# Shaping an antibody interface against adenylosuccinate synthetase

An arginine on a helix of the target, an amniote adenylosuccinate synthetase, meets all three heavy-chain binding loops of the starting antibody Fv. Around it lie polar helix residues and hydrophobic side chains from nearby strands and loops. None of these antibodies has been made or tested, so every structure and outcome here is a prediction.

Target sequence: MTLTNVVLCSLALTKLDILDVLDEIKIGVAYKLGGKRIPYFPANQEILQKVEVEYETMPGWKTDTTGARKWEDLPPKAQNYIRCVENHVGVPVKWVGVGKSRESMIQLF

Starting Fv: VH: QVHLEESGGGLVKPGGSLRLSCVASGFNFRVFDMSWIRQAPGKGLEWLSYIYYSGSPASNADSMKGRFTISRDNARSSLYLQVHSLRVEDTAVYYCARINYYFNGNSGTFDHWGQGTLVTVSS VL: QSALTQPPSASGTPGQRVTISCSGSSSNIGAYDVHWYQQLPGTAPKLLIYSNNRRPSGVPDRFSGSRSGTSASLAISGLRSEDEADYYCAAAGEKINSWVFGTGTKVTVL

Backbone model:
Amino acid sequence: MTLTNVVLCSLALTKLDILDVLDEIKIGVAYKLGGKRIPYFPANQEILQKVEVEYETMPGWKTDTTGARKWEDLPPKAQNYIRCVENHVGVPVKWVGVGKSRESMIQLF
Amino acid sequence: QVHLEESGGGLVKPGGSLRLSCVASGFNFRVFDMSWIRQAPGKGLEWLSYIYYSGSPASNADSMKGRFTISRDNARSSLYLQVHSLRVEDTAVYYCARINYYFNGNSGTFDHWGQGTLVTVSS
Amino acid sequence: QSALTQPPSASGTPGQRVTISCSGSSSNIGAYDVHWYQQLPGTAPKLLIYSNNRRPSGVPDRFSGSRSGTSASLAISGLRSEDEADYYCAAAGEKINSWVFGTGTKVTVL
Repeated sequence: MTLTNVVLCSLALTKLDILDVLDEIKIGVAYKLGGKRIPYFPANQEILQKVEVEYETMPGWKTDTTGARKWEDLPPKAQNYIRCVENHVGVPVKWVGVGKSRESMIQLF
Repeated sequence: QVHLEESGGGLVKPGGSLRLSCVASGFNFRVFDMSWIRQAPGKGLEWLSYIYYSGSPASNADSMKGRFTISRDNARSSLYLQVHSLRVEDTAVYYCARINYYFNGNSGTFDHWGQGTLVTVSS
Repeated sequence: QSALTQPPSASGTPGQRVTISCSGSSSNIGAYDVHWYQQLPGTAPKLLIYSNNRRPSGVPDRFSGSRSGTSASLAISGLRSEDEADYYCAAAGEKINSWVFGTGTKVTVL
């Protein structure tokens, strides 16, 4: 899917708390075919079987985020993760979810 | 290619004001935090100010005492520094810098810098 | 916020190893990653090392970094004449969304 004509929007980054227990977090940052980055996910099944995901690995924050209600409550590594997501995606993150309830949604701006 | 180009420097008398500009190209400016950093002649680097990608919040080094105001215009891919009540010790090259965050880190870095614009404060 | 402390100068002959120390406090280097910037004469600084020991694309592997406690170190192996420059460490400061630079080290290739 091409996003070239998408009007600027904001993201809700949900279920951040699922990452709380991980020692390491792997983030898929690109698709590759034959060792080269490709701009979008292929539809052809034979080509799809050859696609690789490029990962970046970060240490987990190993901290319970479910009680966080504002930006400042998040661990520094979680804050950094959110900033990285914004930079890679090119869209600002407005809400961060750290649980199941509406009270667990942190509004960033 | 990421490019940052500062302008607006020049010779100014003590007590004067200037507006420094930085035009960005080659990247999605509206999702990057930005900063101003200066360097007095023959001296080291000094961090001055930071601005969040949406324009707020912003912060300044304590040494600026509210004399400097950072702002941005995301529609024009531009960063600004309004400087007031200039003193001789404000004579420096002023750099704009892009802040990048790496997944394997816990703080931002200045990964791209402009060429700088010289401000000379002299009577 | 006090600058991070670096030696004012360091020197070596081509091929030697030069190290540059960077000393801070518990509120900066003790809490946050250290980054290094290289400033060639007459040019803007450029990012040399990020997140203590990571190299951006295009930075040769003879540059390496480390961080321990409230201190950090940059090492230049196989010193070359093009390494003659000023080197600055930096870290996040005590105040949110603030940074502190080191005092800078002039490296001279003899």

Numbering runs sequentially along each chain and follows no antibody scheme. Each step tries a substitution on the baseline, meaning the best design so far. At the start, that arginine, target Arg83, forms a salt bridge with heavy-chain Asp33.

## CDR-H3 between helix and strands

The first step is heavy-chain Phe103Leu. The phenylalanine contacts a largely hydrophobic target patch: Ile27, Val29, Glu56 and Met58 on the strands, together with Tyr81, Cys84 and His88. Predicted binding is weaker, and the antibody can no longer be placed reliably on the target. Leucine is also hydrophobic, so the loss suggests that the size or flat face of the ring matters too.

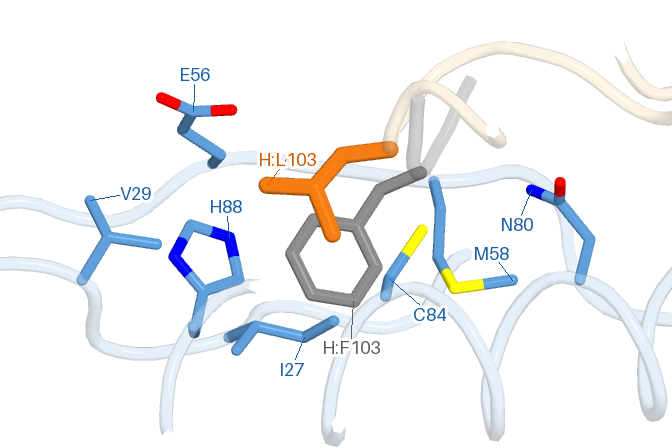
Heavy-chain Phe103Leu, with the old side chain in gray, the new one in orange and target residues including Ile27, Met58 and His88 in blue. These views use one predicted model apiece and draw its polar contacts as dashes; the discussion ignores those that don't recur across predictions.

Heavy-chain Phe103Pro replaces the same ring, which spans the patch from target Ile27 to His88. This design ranks lower than the baseline and yields no dependable binding geometry. Proline has little reach and restricts the backbone, either of which could spoil the fit.

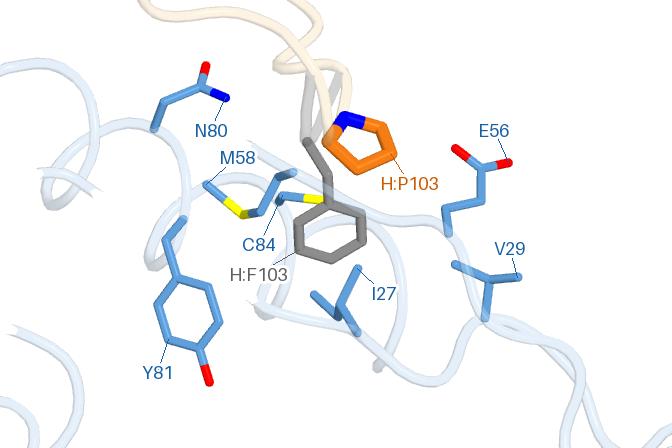
Heavy-chain Phe103Pro beside target Ile27, Val29, Met58 and Tyr81.

Next comes heavy-chain Tyr101Val, where the tyrosine lies along target helix residues Asn80, Arg83 and Cys84. Computed binding goes down, so the tyrosine stays. The resulting complex is too uncertain to assign contacts, but a short, branched valine probably cannot cover a helical turn as the ring does.

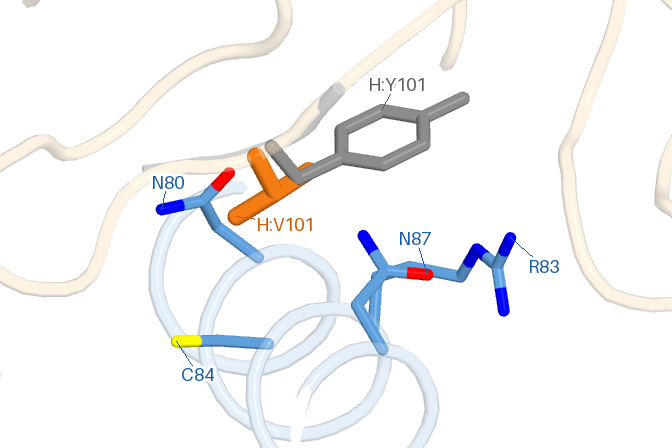
Heavy-chain Tyr101Val with target Asn80, Arg83, Cys84 and Asn87.

## CDR-H2 at the end of the helix

Heavy-chain Tyr53Val alters a residue that hydrogen-bonds to target Glu86 and rests against both it and Pro92. The variant is expected to be a weaker binder, and its position on the target is unresolved. Valine has neither the length nor a polar group to engage the glutamate, which may explain the result.

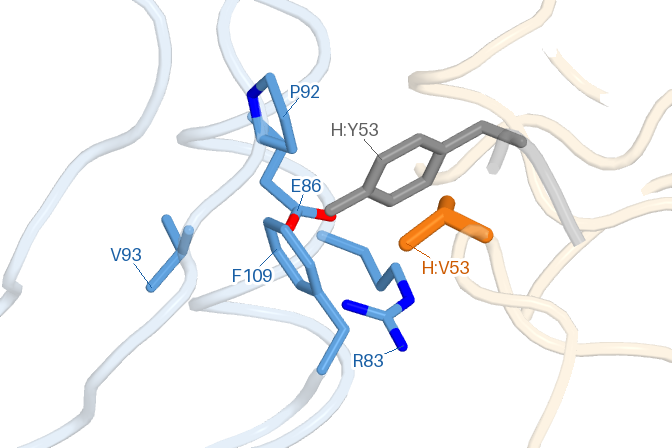
Heavy-chain Tyr53Val near target Arg83, Glu86 and Pro92.

## The middle of CDR-H3

In heavy-chain Gly105Asp, a charged side chain is added where the glycine backbone hydrogen-bonds to target Asn80. The modelled interface deteriorates, leaving no trustworthy arrangement to inspect. Glycine permits backbone angles that other residues resist, so aspartate may distort the loop or simply lack room.

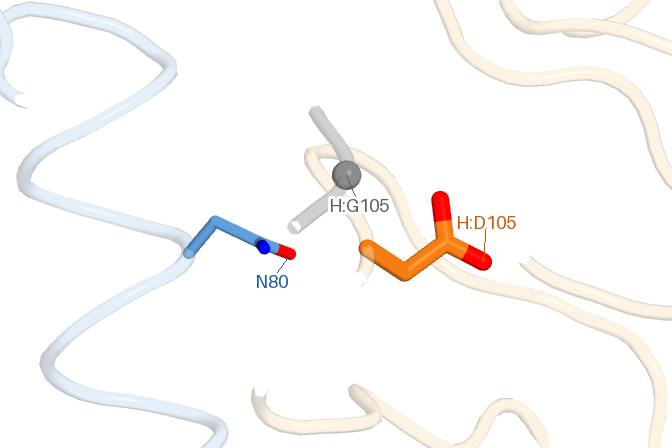
Heavy-chain Gly105Asp next to target Asn80.

The neighbouring substitution, heavy-chain Asn104Leu, changes a residue that only grazes target Thr57, Met58 and Pro59. It ranks lower, and the starting design remains the baseline. No reliable complex emerges, and the sparse original contacts do not explain why. One possibility is that a polar amide suits this strand better than a hydrocarbon does.

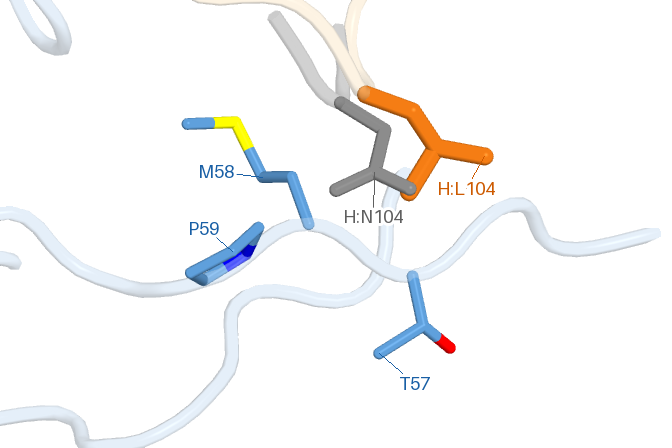
Heavy-chain Asn104Leu alongside target Thr57, Met58 and Pro59.

Heavy-chain Phe103Trp returns to the ring lying between the target's strands and its Cys84 and His88. Predicted binding is stronger, and this design becomes the baseline. Tryptophan touches target Ile27, Glu56, Tyr81, Cys84 and His88 and newly reaches Val85, although Val29 and Met58 drop out in this model. Elsewhere, heavy-chain Tyr52 gains contact with target Glu86, heavy-chain Tyr53 meets target Val91 and hydrogen-bonds to its backbone, and heavy-chain Phe32 leaves target Asn87. Taken with leucine and proline, the result suggests that a broad aromatic surface fills this patch best.

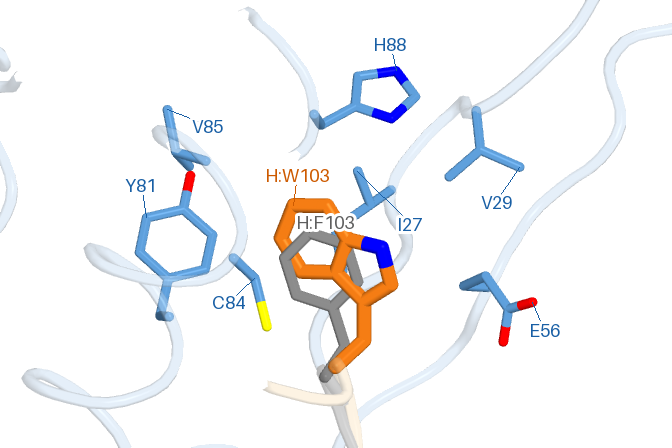
Heavy-chain Phe103Trp among target Ile27, Tyr81, Cys84, Val85 and His88.

## CDR-H2 facing target Glu86

The next step is heavy-chain Tyr53Lys. In the current baseline, the tyrosine contacts target Glu86, Val91 and Pro92, with a hydrogen bond to the Val91 backbone. Computed binding goes up sharply, and the lysine is carried forward with heavy-chain Trp103. It lies against target Glu86 and forms a salt bridge with it, despite coming close to the positive charge of target Arg83. A long, flexible chain ending in a positive charge probably serves the glutamate better than tyrosine does, whereas valine offers neither reach nor charge.

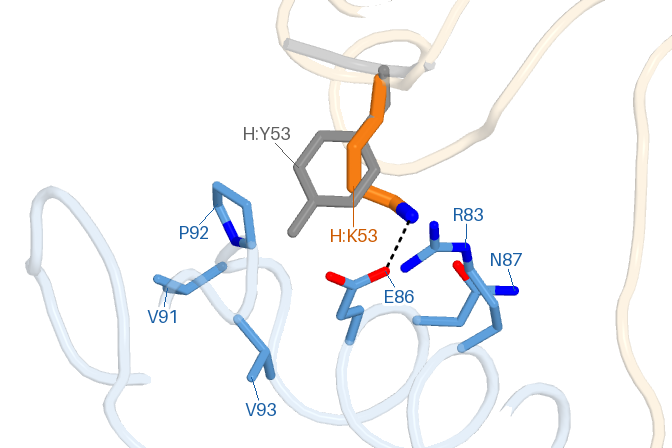
Heavy-chain Tyr53Lys with target Arg83, Glu86, Val91 and Pro92.

## CDR-H3 at the hydrophobic patch

Heavy-chain Trp103Ser exchanges the indole for a small polar group. In this baseline, tryptophan touches target Ile27, Val29, Glu56, Met58, Tyr81, Cys84, Val85 and His88. The design ranks far lower, so tryptophan is retained. Serine meets only target Glu56, to which it hydrogen-bonds. That bond apparently cannot repay the loss of so much hydrophobic contact.

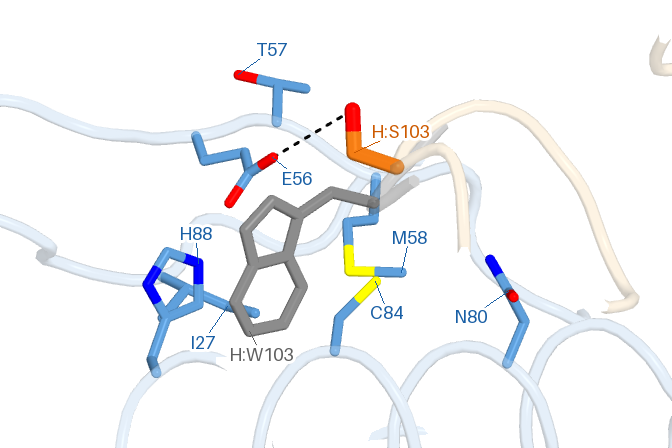
Heavy-chain Trp103Ser amid target Ile27, Glu56, Met58, Cys84 and His88.

## CDR-H2 and CDR-H1 along the helix and adjoining loop

Heavy-chain Tyr52Arg replaces a ring that contacts target Arg83, Glu86, Pro92 and Phe109 and hydrogen-bonds to Glu86. Predicted binding is weaker, and the substitution is dropped. The arginine forms a salt bridge with target Glu86 and a hydrogen bond to the backbone of target Val93, but it also presses against the like-charged target Arg83. Repulsion and lost ring contacts may outweigh the new bonds, especially as the baseline already pairs that glutamate with heavy-chain Lys53.

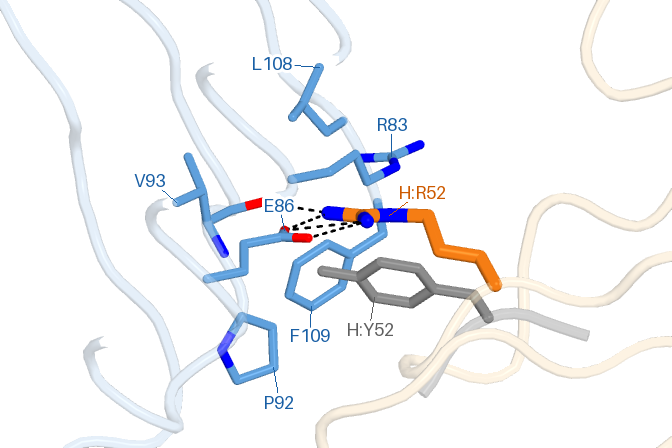
Heavy-chain Tyr52Arg near target Arg83, Glu86, Val93 and Phe109.

In CDR-H1, heavy-chain Val31Ala shortens a side chain resting on target loop residue Gly90. Computed binding is essentially unchanged, and the baseline keeps valine. Alanine makes the same contact, suggesting that the extra methyl groups contribute little in this arrangement.

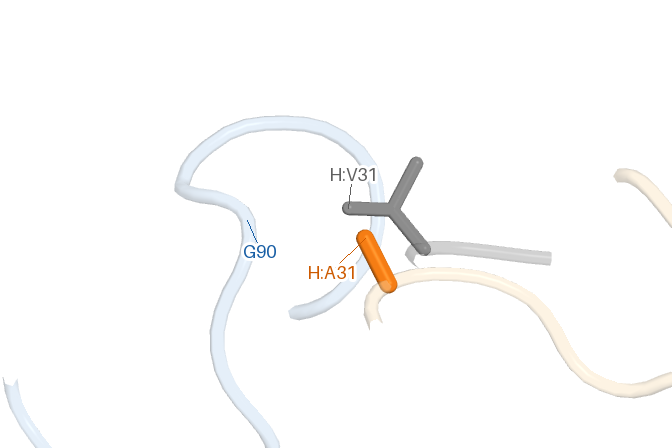
Heavy-chain Val31Ala beside target Gly90.

## Around target Asn87

Heavy-chain Asn100Phe changes a CDR-H3 residue that just brushes target Asn87. The modelled interface improves, and phenylalanine joins the baseline. Its ring lies against target Asn87 and His88, and the antibody shifts on the target. Heavy-chain Asn28 gains a hydrogen bond to the backbone of target Gly90, while heavy-chain Arg30 bonds to the backbone of target Cys9 and touches target Pro92. Heavy-chain Tyr52 gives up its contacts with target Arg83 and Phe109 and its hydrogen bond to Glu86. The benefit may come from filling spare room beside the helix, from the repositioning, or from both.

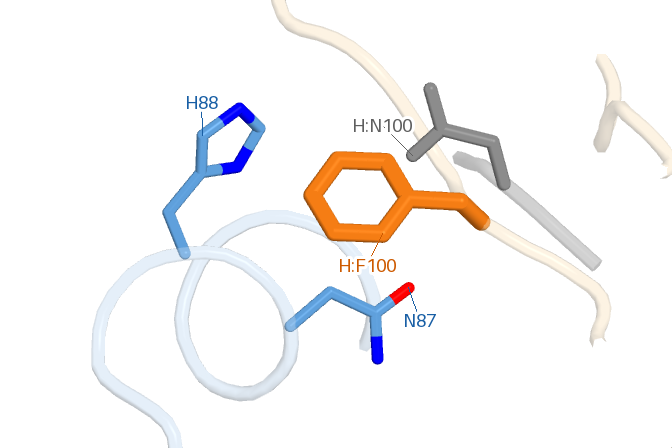
Heavy-chain Asn100Phe with target Asn87 and His88.

Heavy-chain Phe32His puts a smaller, more polar ring where CDR-H1 again touches target Asn87. The design ranks about level with the baseline and is not adopted. Histidine preserves the contact, so either ring seems adequate. Heavy-chain Asn104 gains contact with target Thr57, while heavy-chain Arg30 loses its links to target Cys9 and Pro92, and heavy-chain Tyr101 loses a hydrogen bond to target Arg83.

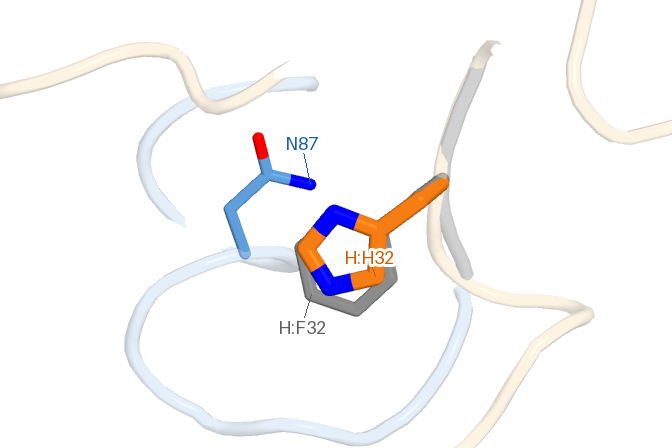
Heavy-chain Phe32His next to target Asn87.

Heavy-chain Ile99His alters a CDR-H3 residue in only marginal contact with target Asn87. Predicted binding stays about the same, and isoleucine remains. Histidine is equally peripheral, which probably explains the tolerance, although heavy-chain Tyr101 loses its hydrogen bond to target Arg83 here too.

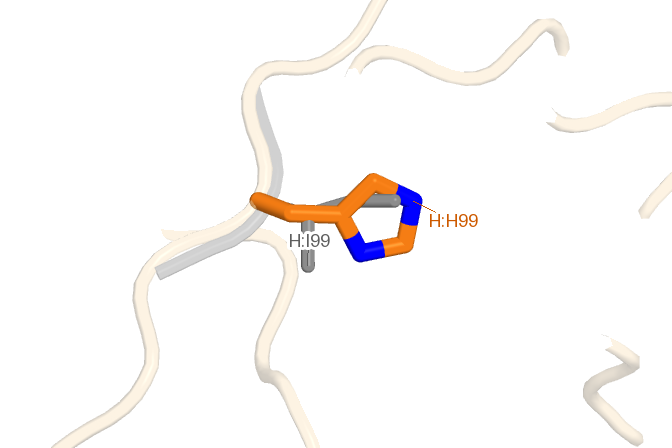
Heavy-chain Ile99His, with no target residue near enough to be drawn.

## The whole interface

The best design carries heavy-chain Tyr53Lys, Asn100Phe and Phe103Trp. It is expected to be a far stronger binder than the starting Fv, and its interface is modelled with confidence.

Final Fv: VH: QVHLEESGGGLVKPGGSLRLSCVASGFNFRVFDMSWIRQAPGKGLEWLSYIYKSGSPASNADSMKGRFTISRDNARSSLYLQVHSLRVEDTAVYYCARIFYYWNGNSGTFDHWGQGTLVTVSS VL: QSALTQPPSASGTPGQRVTISCSGSSSNIGAYDVHWYQQLPGTAPKLLIYSNNRRPSGVPDRFSGSRSGTSASLAISGLRSEDEADYYCAAAGEKINSWVFGTGTKVTVL

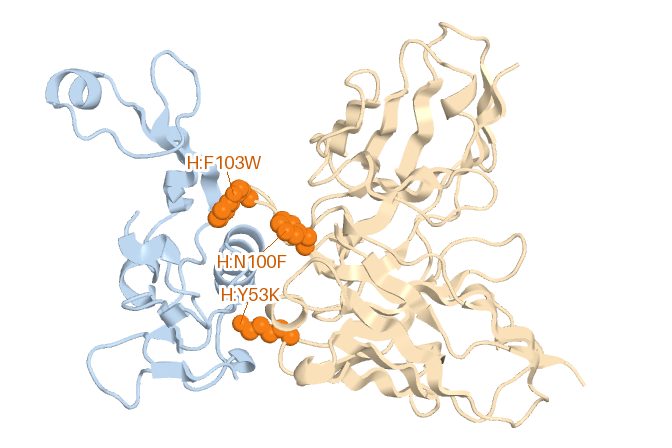
The final complex, with the target in pale blue, the antibody in pale orange and the side chains that differ from the start as orange spheres.

The predictions favor an aromatic CDR-H3. Heavy-chain position 103 needs a large ring, with tryptophan the best of those tried, to cover target Ile27, Val29, Met58, Cys84, Val85 and His88. Heavy-chain Phe100 and Tyr101 extend that cover along the helix. Beside them, the models prefer heavy-chain Gly105 and Asn104, whose final contacts include hydrogen bonds to target Glu56 and Thr57.

They also favor matched charges: a long, positive heavy-chain Lys53 for target Glu86, while target Arg83 keeps its salt bridge with heavy-chain Asp33 and hydrogen-bonds to heavy-chain Tyr50 and Tyr101 and light-chain Asn97. Heavy-chain positions 31, 32 and 99 tolerate the substitutions tried. On the heavy chain, the predictions argue against smaller, nonaromatic residues at 103, valine at 53 or 101, leucine at 104, aspartate at 105, and an added positive charge at 52, close to target Arg83.